Edits to a nanobody modelled against an actinomycete aspartate/glutamate racemase

The starting design is a nanobody whose CDR3 lies across a largely nonpolar patch of an aspartate/glutamate racemase from Actinomycetes, while CDR1 meets an adjoining strand and helix. All structures and outcomes here are computed, and experiments might show different effects on binding.

Target sequence: MRTIGLLHGMSSVAMVDYYRRINDRVNELRGGHERAELVLSCVNFGVIERCVRAEAWDEAGQYLAGKARGLQRAGADFIACGSNTMHRVAPVIEAAITVPFLHIADVVATTATDIASG

Starting nanobody: EVQLVESGGGLVQAGGSLRLSCAASGFTDPIVKTYWYRQAPGKEREWVAAIRSGGSATYADSVKGRFTISRDNSKNTVYLQMNSLKPEDTAVYYCNVFTLGPLFDSDQYWGQGTQVTVSS

Structure prediction before any mutation:
């Protein structure tokens, strides 16, 4: 099982929801006490908010790219993010890492694949 | 068997255009993202563009406005349209496909590369 890097914190409620959905799906498919392998970076939303208000997109991108590099160093095999703000600076993040950077919707869509019927 | 077949490379004069293709076959897990990378002689491989399964695309600053990545799901093929080519775009271009299964079993697949040479 690969290690999932979650780059989030915008909002903390949405992050908790994605965390639950991922783990519930893994447990549904494998049973017992099976859960996903995760590393999580909860960014300080205050930093991002200040950057957005100031239109300092380069600074926001560098901040998030640093967090993405940290997730990769921690053993993430891919990184997922659901924040529209993070996706606006996705090119800066893509350039900073060598593991895939995915939209969380694509990760969630994978969990919706019906392999239990087969 | 899993196959990635890259094509469309060649020799072109500066200002010209090329269209690269990456045809995927034999995959059992969903393809969630496809990347184009390039590597010039003596340089490290660098990211050029990416397209997610949902269709949205991202580009490196060096190619924005000149390159377009697109997807034809009916042919399971991703394209890189390269316009206004410069000598600096000379490189081997690699398709990289990322799959993700229901248990987050992920794999990366690399094509063999296709040479693009832009003469001044």
């Amino acid at each position: 099982m690969r290690t999932i890097g979650l780059l989030h914190g915008m909002s903390s409620v949405a992050m908790v929801d994605y965390y639950r959905r991922i783990n519930d799906r893994v447990n549904e498919l494998r049973g017992g006490h099976e859960r996903a392998e995760l590393v999580l970076s909860c960014v300080n939303f205050g930093v991002i908010e200040r950057c957005v208000r100031a239109e300092a997109w380069d600074e926001a991108g560098q901040y998030l790219a640093g967090k993405a590099r940290g997730l990769q160093r921690a053993g993430a095999d891919f990184i997922a993010c659901g924040s529209n703000t993070m996706h606006r600076v996705a090119p800066v993040i893509e350039a900073a890492i060598t593991v895939p950077f995915l939209h969380i919707a694509d990760v969630v869509a994978t969990t919706a694949t019906d392999i239990a019927s087969g | 068997e899993v196959q990635l077949v890259e094509s469309g490379g060649g020799l072109v004069q500066a200002g010209g255009s090329l269209r690269l293709s990456c045809a995927a076959s034999g995959f059992t897990d969903p393809i969630v993202k496809t990347y184009w990378y390039r590597q010039a002689p003596g340089k490290e491989r660098e990211w050029v563009a990416a397209i997610r399964s949902g269709g949205s695309a991202t580009y490196a600053d060096s190619v924005k406005g000149r390159f377009t990545i697109s997807r034809d799901n009916s042919k399971n093929t991703v394209y890189l349209q390269m316009n206004s080519l410069k000598p600096e775009d000379t490189a081997v271009y690699y398709c990289n496909v990322f799959t993700l299964g229901p248990l987050f079993d992920s794999d990366q697949y690399w094509g063999q590369g296709t040479q693009v040479t832009v003469s001044s």

Numbering is sequential along each chain, not by an antibody scheme. Binder F98, L100 and F104 rest among target side chains including I22, V26, F78, L102 and V107. Binder K33 and Y35 engage target E94 and the F101 backbone, and framework W47 leans on the target helix carrying P91.

With Q108Y, predicted binding is reduced. The CDR3 glutamine rests against target P100, but the mutant has no reliable pose, so any difficulty in fitting the bulkier ring remains conjecture.

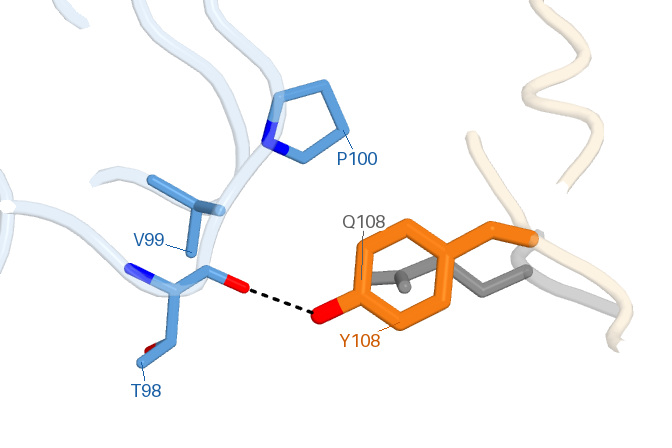
Q108Y near target T98, V99 and P100, with the old side chain gray, the new one orange and target residues blue. Here and below, any dashes link polar atoms that lie close in one sampled model; the discussion ignores those that don't recur across predictions.

F98N greatly reduces predicted binding, leaving the pose uncertain. This CDR3 phenylalanine lies against target F78, P100 and L102, a nonpolar surface that a small polar amide probably covers poorly.

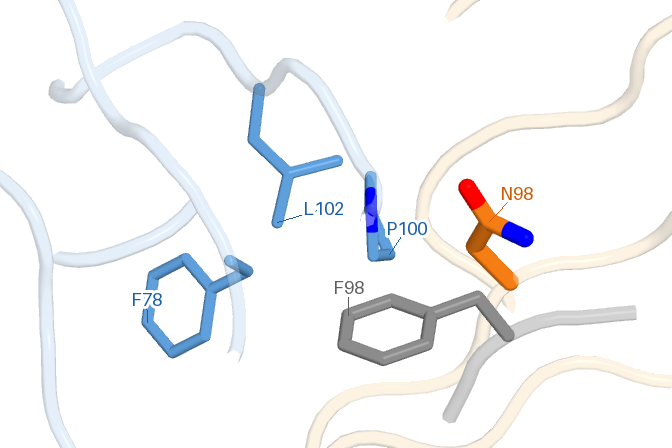
F98N with target F78, P100 and L102.

R52N+T58N improves predicted binding and becomes the best design so far. In CDR2, N52 gives up the arginine's packing on target H103 and its salt bridge to D106, while N58 settles against target P91, which threonine only grazes. The salt bridge is evidently dispensable, though neither edit can be credited alone.

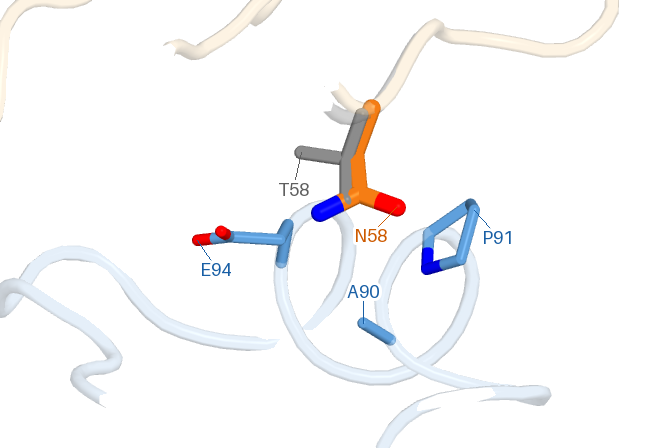
T58N beside target A90, P91 and E94.

For K33I, predicted binding is reduced. Isoleucine still touches target L102 but cannot make lysine's salt bridge to E94 or its hydrogen bond to the F101 backbone. Binder Y35 also loses its bond to E94, suggesting that these polar contacts support one another.

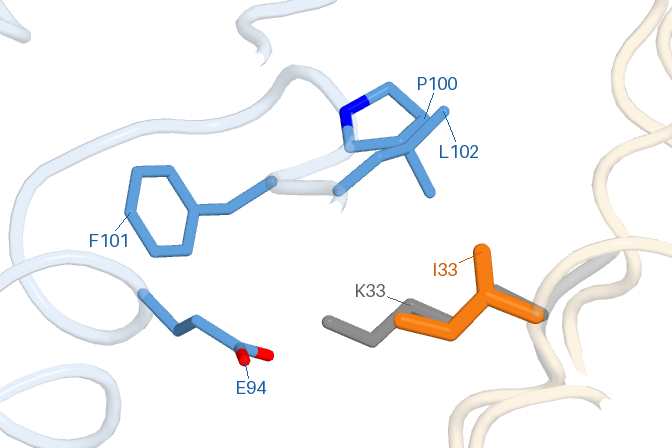
K33I with target E94, P100, F101 and L102.

G54D improves predicted binding and is carried forward. The CDR2 glycine has no stable contact, and aspartate merely brushes target H103. The benefit may be indirect, as binder V32 now meets target D106, binder S53 hydrogen-bonds to it, and binder F104 reaches target T110.

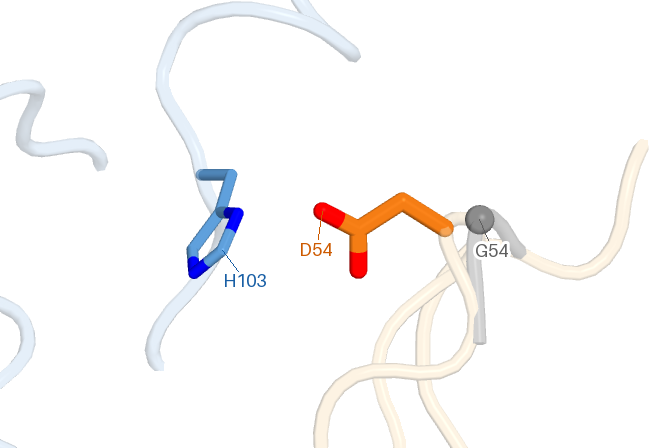
G54D near target H103.

Predicted binding is greatly reduced by Y59D+F104I, with no dependable pose. Binder Y59 only skims target P91, whereas F104 nestles among target I4, I22, R25, V26, V107, T110 and T111. Losing that ring is the likelier cause, but the edits are not separated.

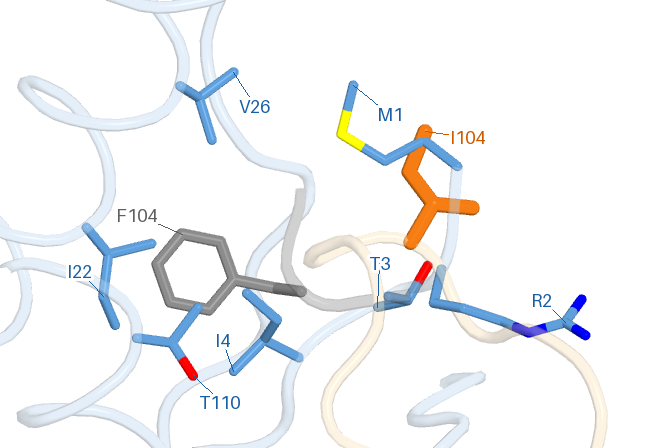
F104I, overlaid on the earlier design's pose, with target M1, R2, T3, I4, I22, V26 and T110.

L103G leaves predicted binding essentially unchanged and is not kept. The CDR3 leucine's packing against target L29 and R30 gives way to faint contact with V26 and L29. A new salt bridge from binder D105 to target R30 may compensate.

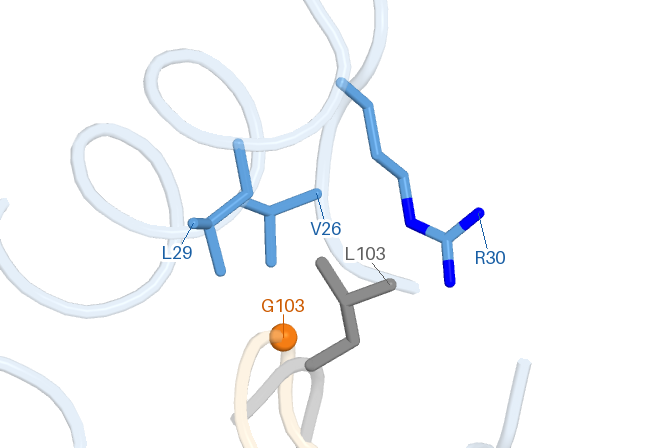
L103G beside target V26, L29 and R30.

L100I reduces predicted binding. The CDR3 residue keeps target F78 but exchanges V107 for T110. Binder P30 also gains T110, while binder F104 loses it and binder V32 leaves target D106. Branching nearer the backbone may shift the loops, so shape seems to matter alongside hydrophobicity.

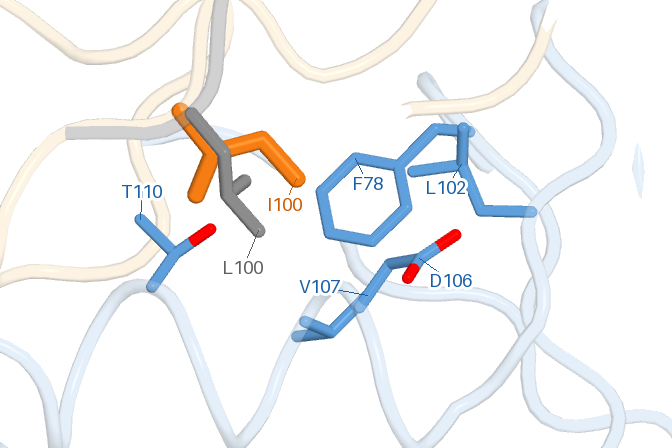
L100I with target F78, L102, D106, V107 and T110.

With S56T+L103F+S106N, predicted binding is sharply reduced. Beforehand, binder S56 grazes target H87 and H103, binder L103 lies on target L29 and R30, and binder S106 touches target F78 and bonds to R2 through a backbone hydrogen bond. Each edit adds bulk, but without a trustworthy pose, crowding is only a guess.

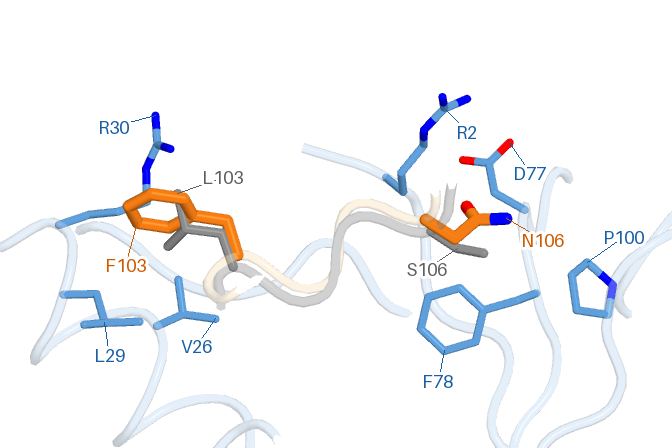
S106N and L103F with target R2, V26, L29, R30, D77, F78 and P100.

G101N also greatly reduces predicted binding and leaves the pose unresolved. The glycine hardly contacts target T110, so contacts explain little. CDR3 may need a backbone shape here that glycine adopts most easily.

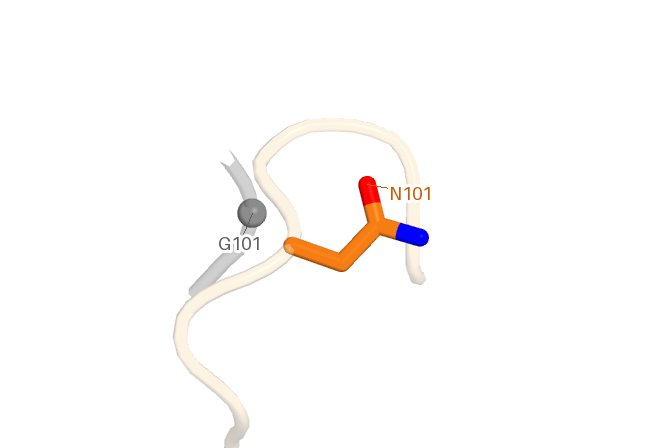
G101N overlaid on the earlier design's pose, with no target residue close enough to draw.

Under S106G, predicted binding is improved, and this mutant becomes the best design so far. Glycine keeps the backbone hydrogen bond to target R2 and loses serine's contact with F78. No new contact explains the gain, though added freedom may help CDR3 settle.

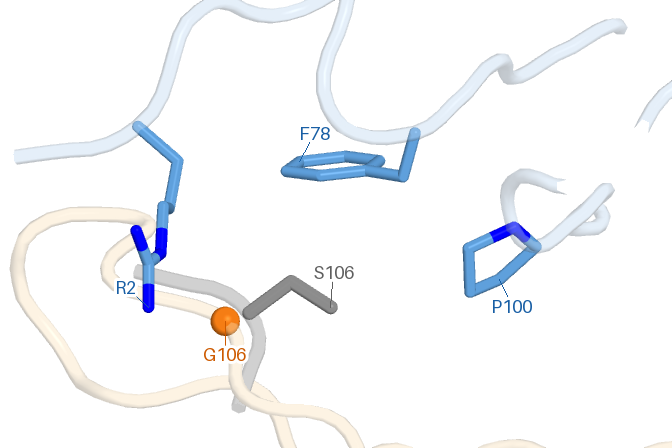
S106G with target R2, F78 and P100.

F98D greatly reduces predicted binding. The mutant cannot be placed reliably, but swapping the ring on target F78, P100 and L102 for a charge would plausibly cost nonpolar packing, as asparagine would.

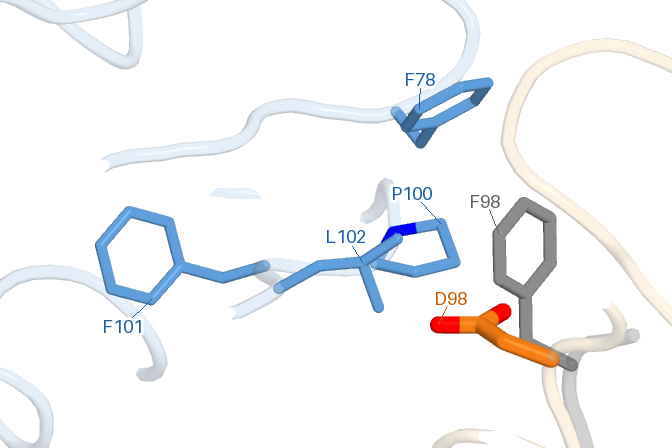
F98D, overlaid on the earlier design's pose, with target F78, P100, F101 and L102.

For K33F+Y59R, predicted binding is much reduced and the pose is uncertain. Phenylalanine cannot reproduce lysine's bonds to target E94 and F101. This echoes K33I, although replacing binder Y59, at the fringe near target P91, may contribute.

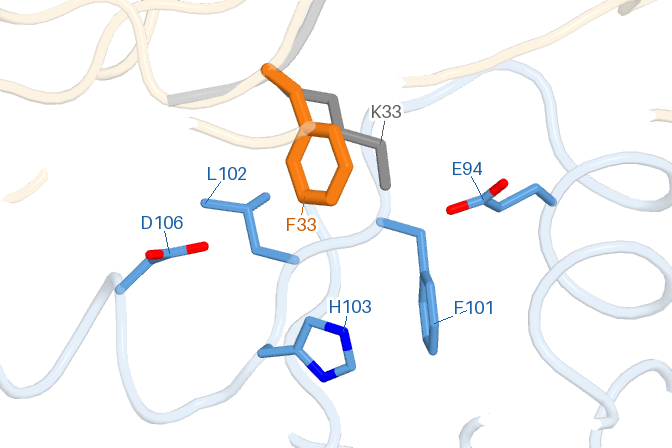
K33F with target E94, F101, L102, H103 and D106.

V32T+K33R greatly reduces predicted binding, again without a settled pose. Threonine adds polarity where valine meets target L102 and D106. Arginine keeps the positive charge but may not match lysine's fit between target E94 and F101. Either edit could be responsible.

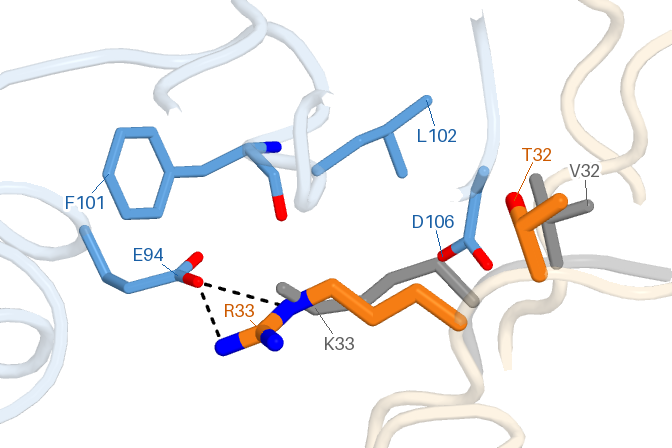
K33R and V32T with target E94, F101, L102 and D106.

Predicted binding is improved with P30S+V32K+D107Y, and all three edits are carried forward. In CDR1, S30 grazes target D114, where proline has no lasting contact. K32 retains valine's packing on target L102 and adds hydrogen bonds to T110 and the D106 backbone. In CDR3, Y107 lies against target R2 in place of a salt bridge.

Elsewhere, binder D105 meets target R2 and binder Q108 bonds to the target T98 backbone, while binder K33, S53 and F104 lose contacts with target L102, D106 and T110, respectively. The new lysine is a plausible contributor, but its effect is not isolated.

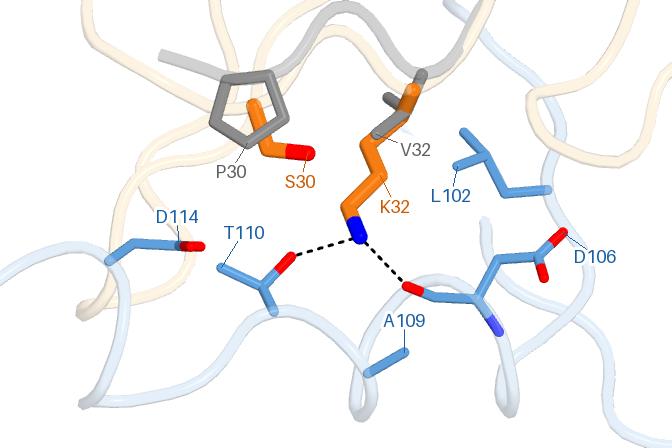
V32K and P30S with target L102, D106, A109, T110 and D114.

K32P+Y107E greatly reduces predicted binding and yields no dependable pose. Proline cannot supply lysine's bonds to target D106 and T110 and may distort CDR1. Glutamate removes the ring on target R2, but earlier designs tolerate an acid there, making proline the stronger suspect.

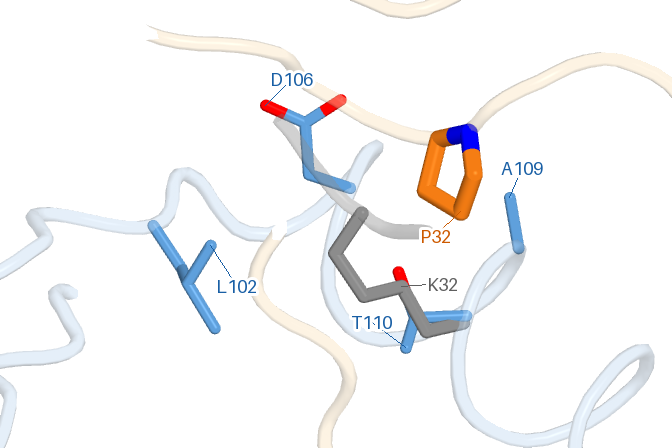
K32P with target L102, D106, A109 and T110.

With F98K+L100F, predicted binding is greatly reduced and the pose is in doubt. Lysine replaces the ring facing target F78, P100 and L102, and phenylalanine enlarges the residue meeting target F78 and V107. Both could disturb this nonpolar patch.

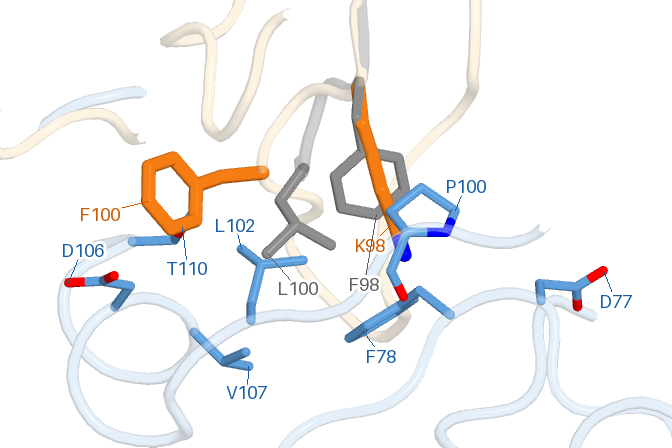
F98K and L100F, overlaid on the earlier design's pose, with target D77, F78, P100, L102, D106, V107 and T110.

The best design overall carries P30S+V32K+R52N+G54D+T58N+S106G+D107Y. Its predicted binding is greatly improved over the start, and its interface is modelled with confidence.

Final nanobody: EVQLVESGGGLVQAGGSLRLSCAASGFTDSIKKTYWYRQAPGKEREWVAAINSDGSANYADSVKGRFTISRDNSKNTVYLQMNSLKPEDTAVYYCNVFTLGPLFDGYQYWGQGTQVTVSS

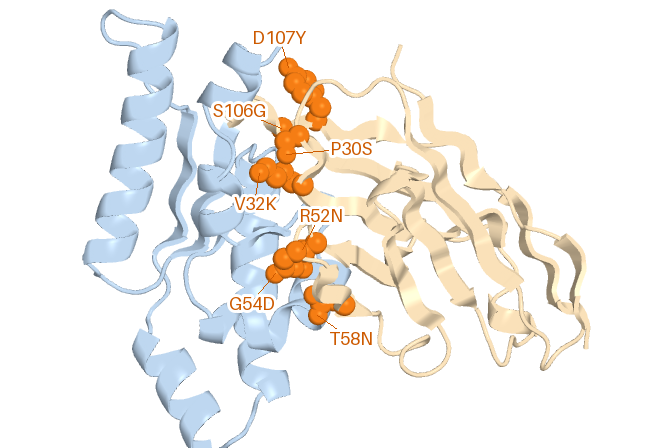
The final complex, with the target pale blue, the binder pale orange and side chains that differ from the start as orange spheres.

Against this target, the predictions favor a nonpolar CDR3 core: binder F98 on target F78, P100 and L102, leucine at binder position 100, and, less directly tested, binder F104 between target I22, V26 and V107. Beside it, they favor binder K33, whose amine reaches both target E94 and the F101 backbone. Binder Y35 and W47 support this region but are never varied. Glycine suits binder positions 101 and 106, and aspartate suits 54.

At the rim, binder K32, N58 and Y107 are favored only as parts of combined edits, while the binder L103 side chain and the starting salt bridges to target D106 and R2 appear expendable. The predictions argue against polar or charged residues at binder position 98, isoleucine at 100, tyrosine at 108, and replacing K33 or G101.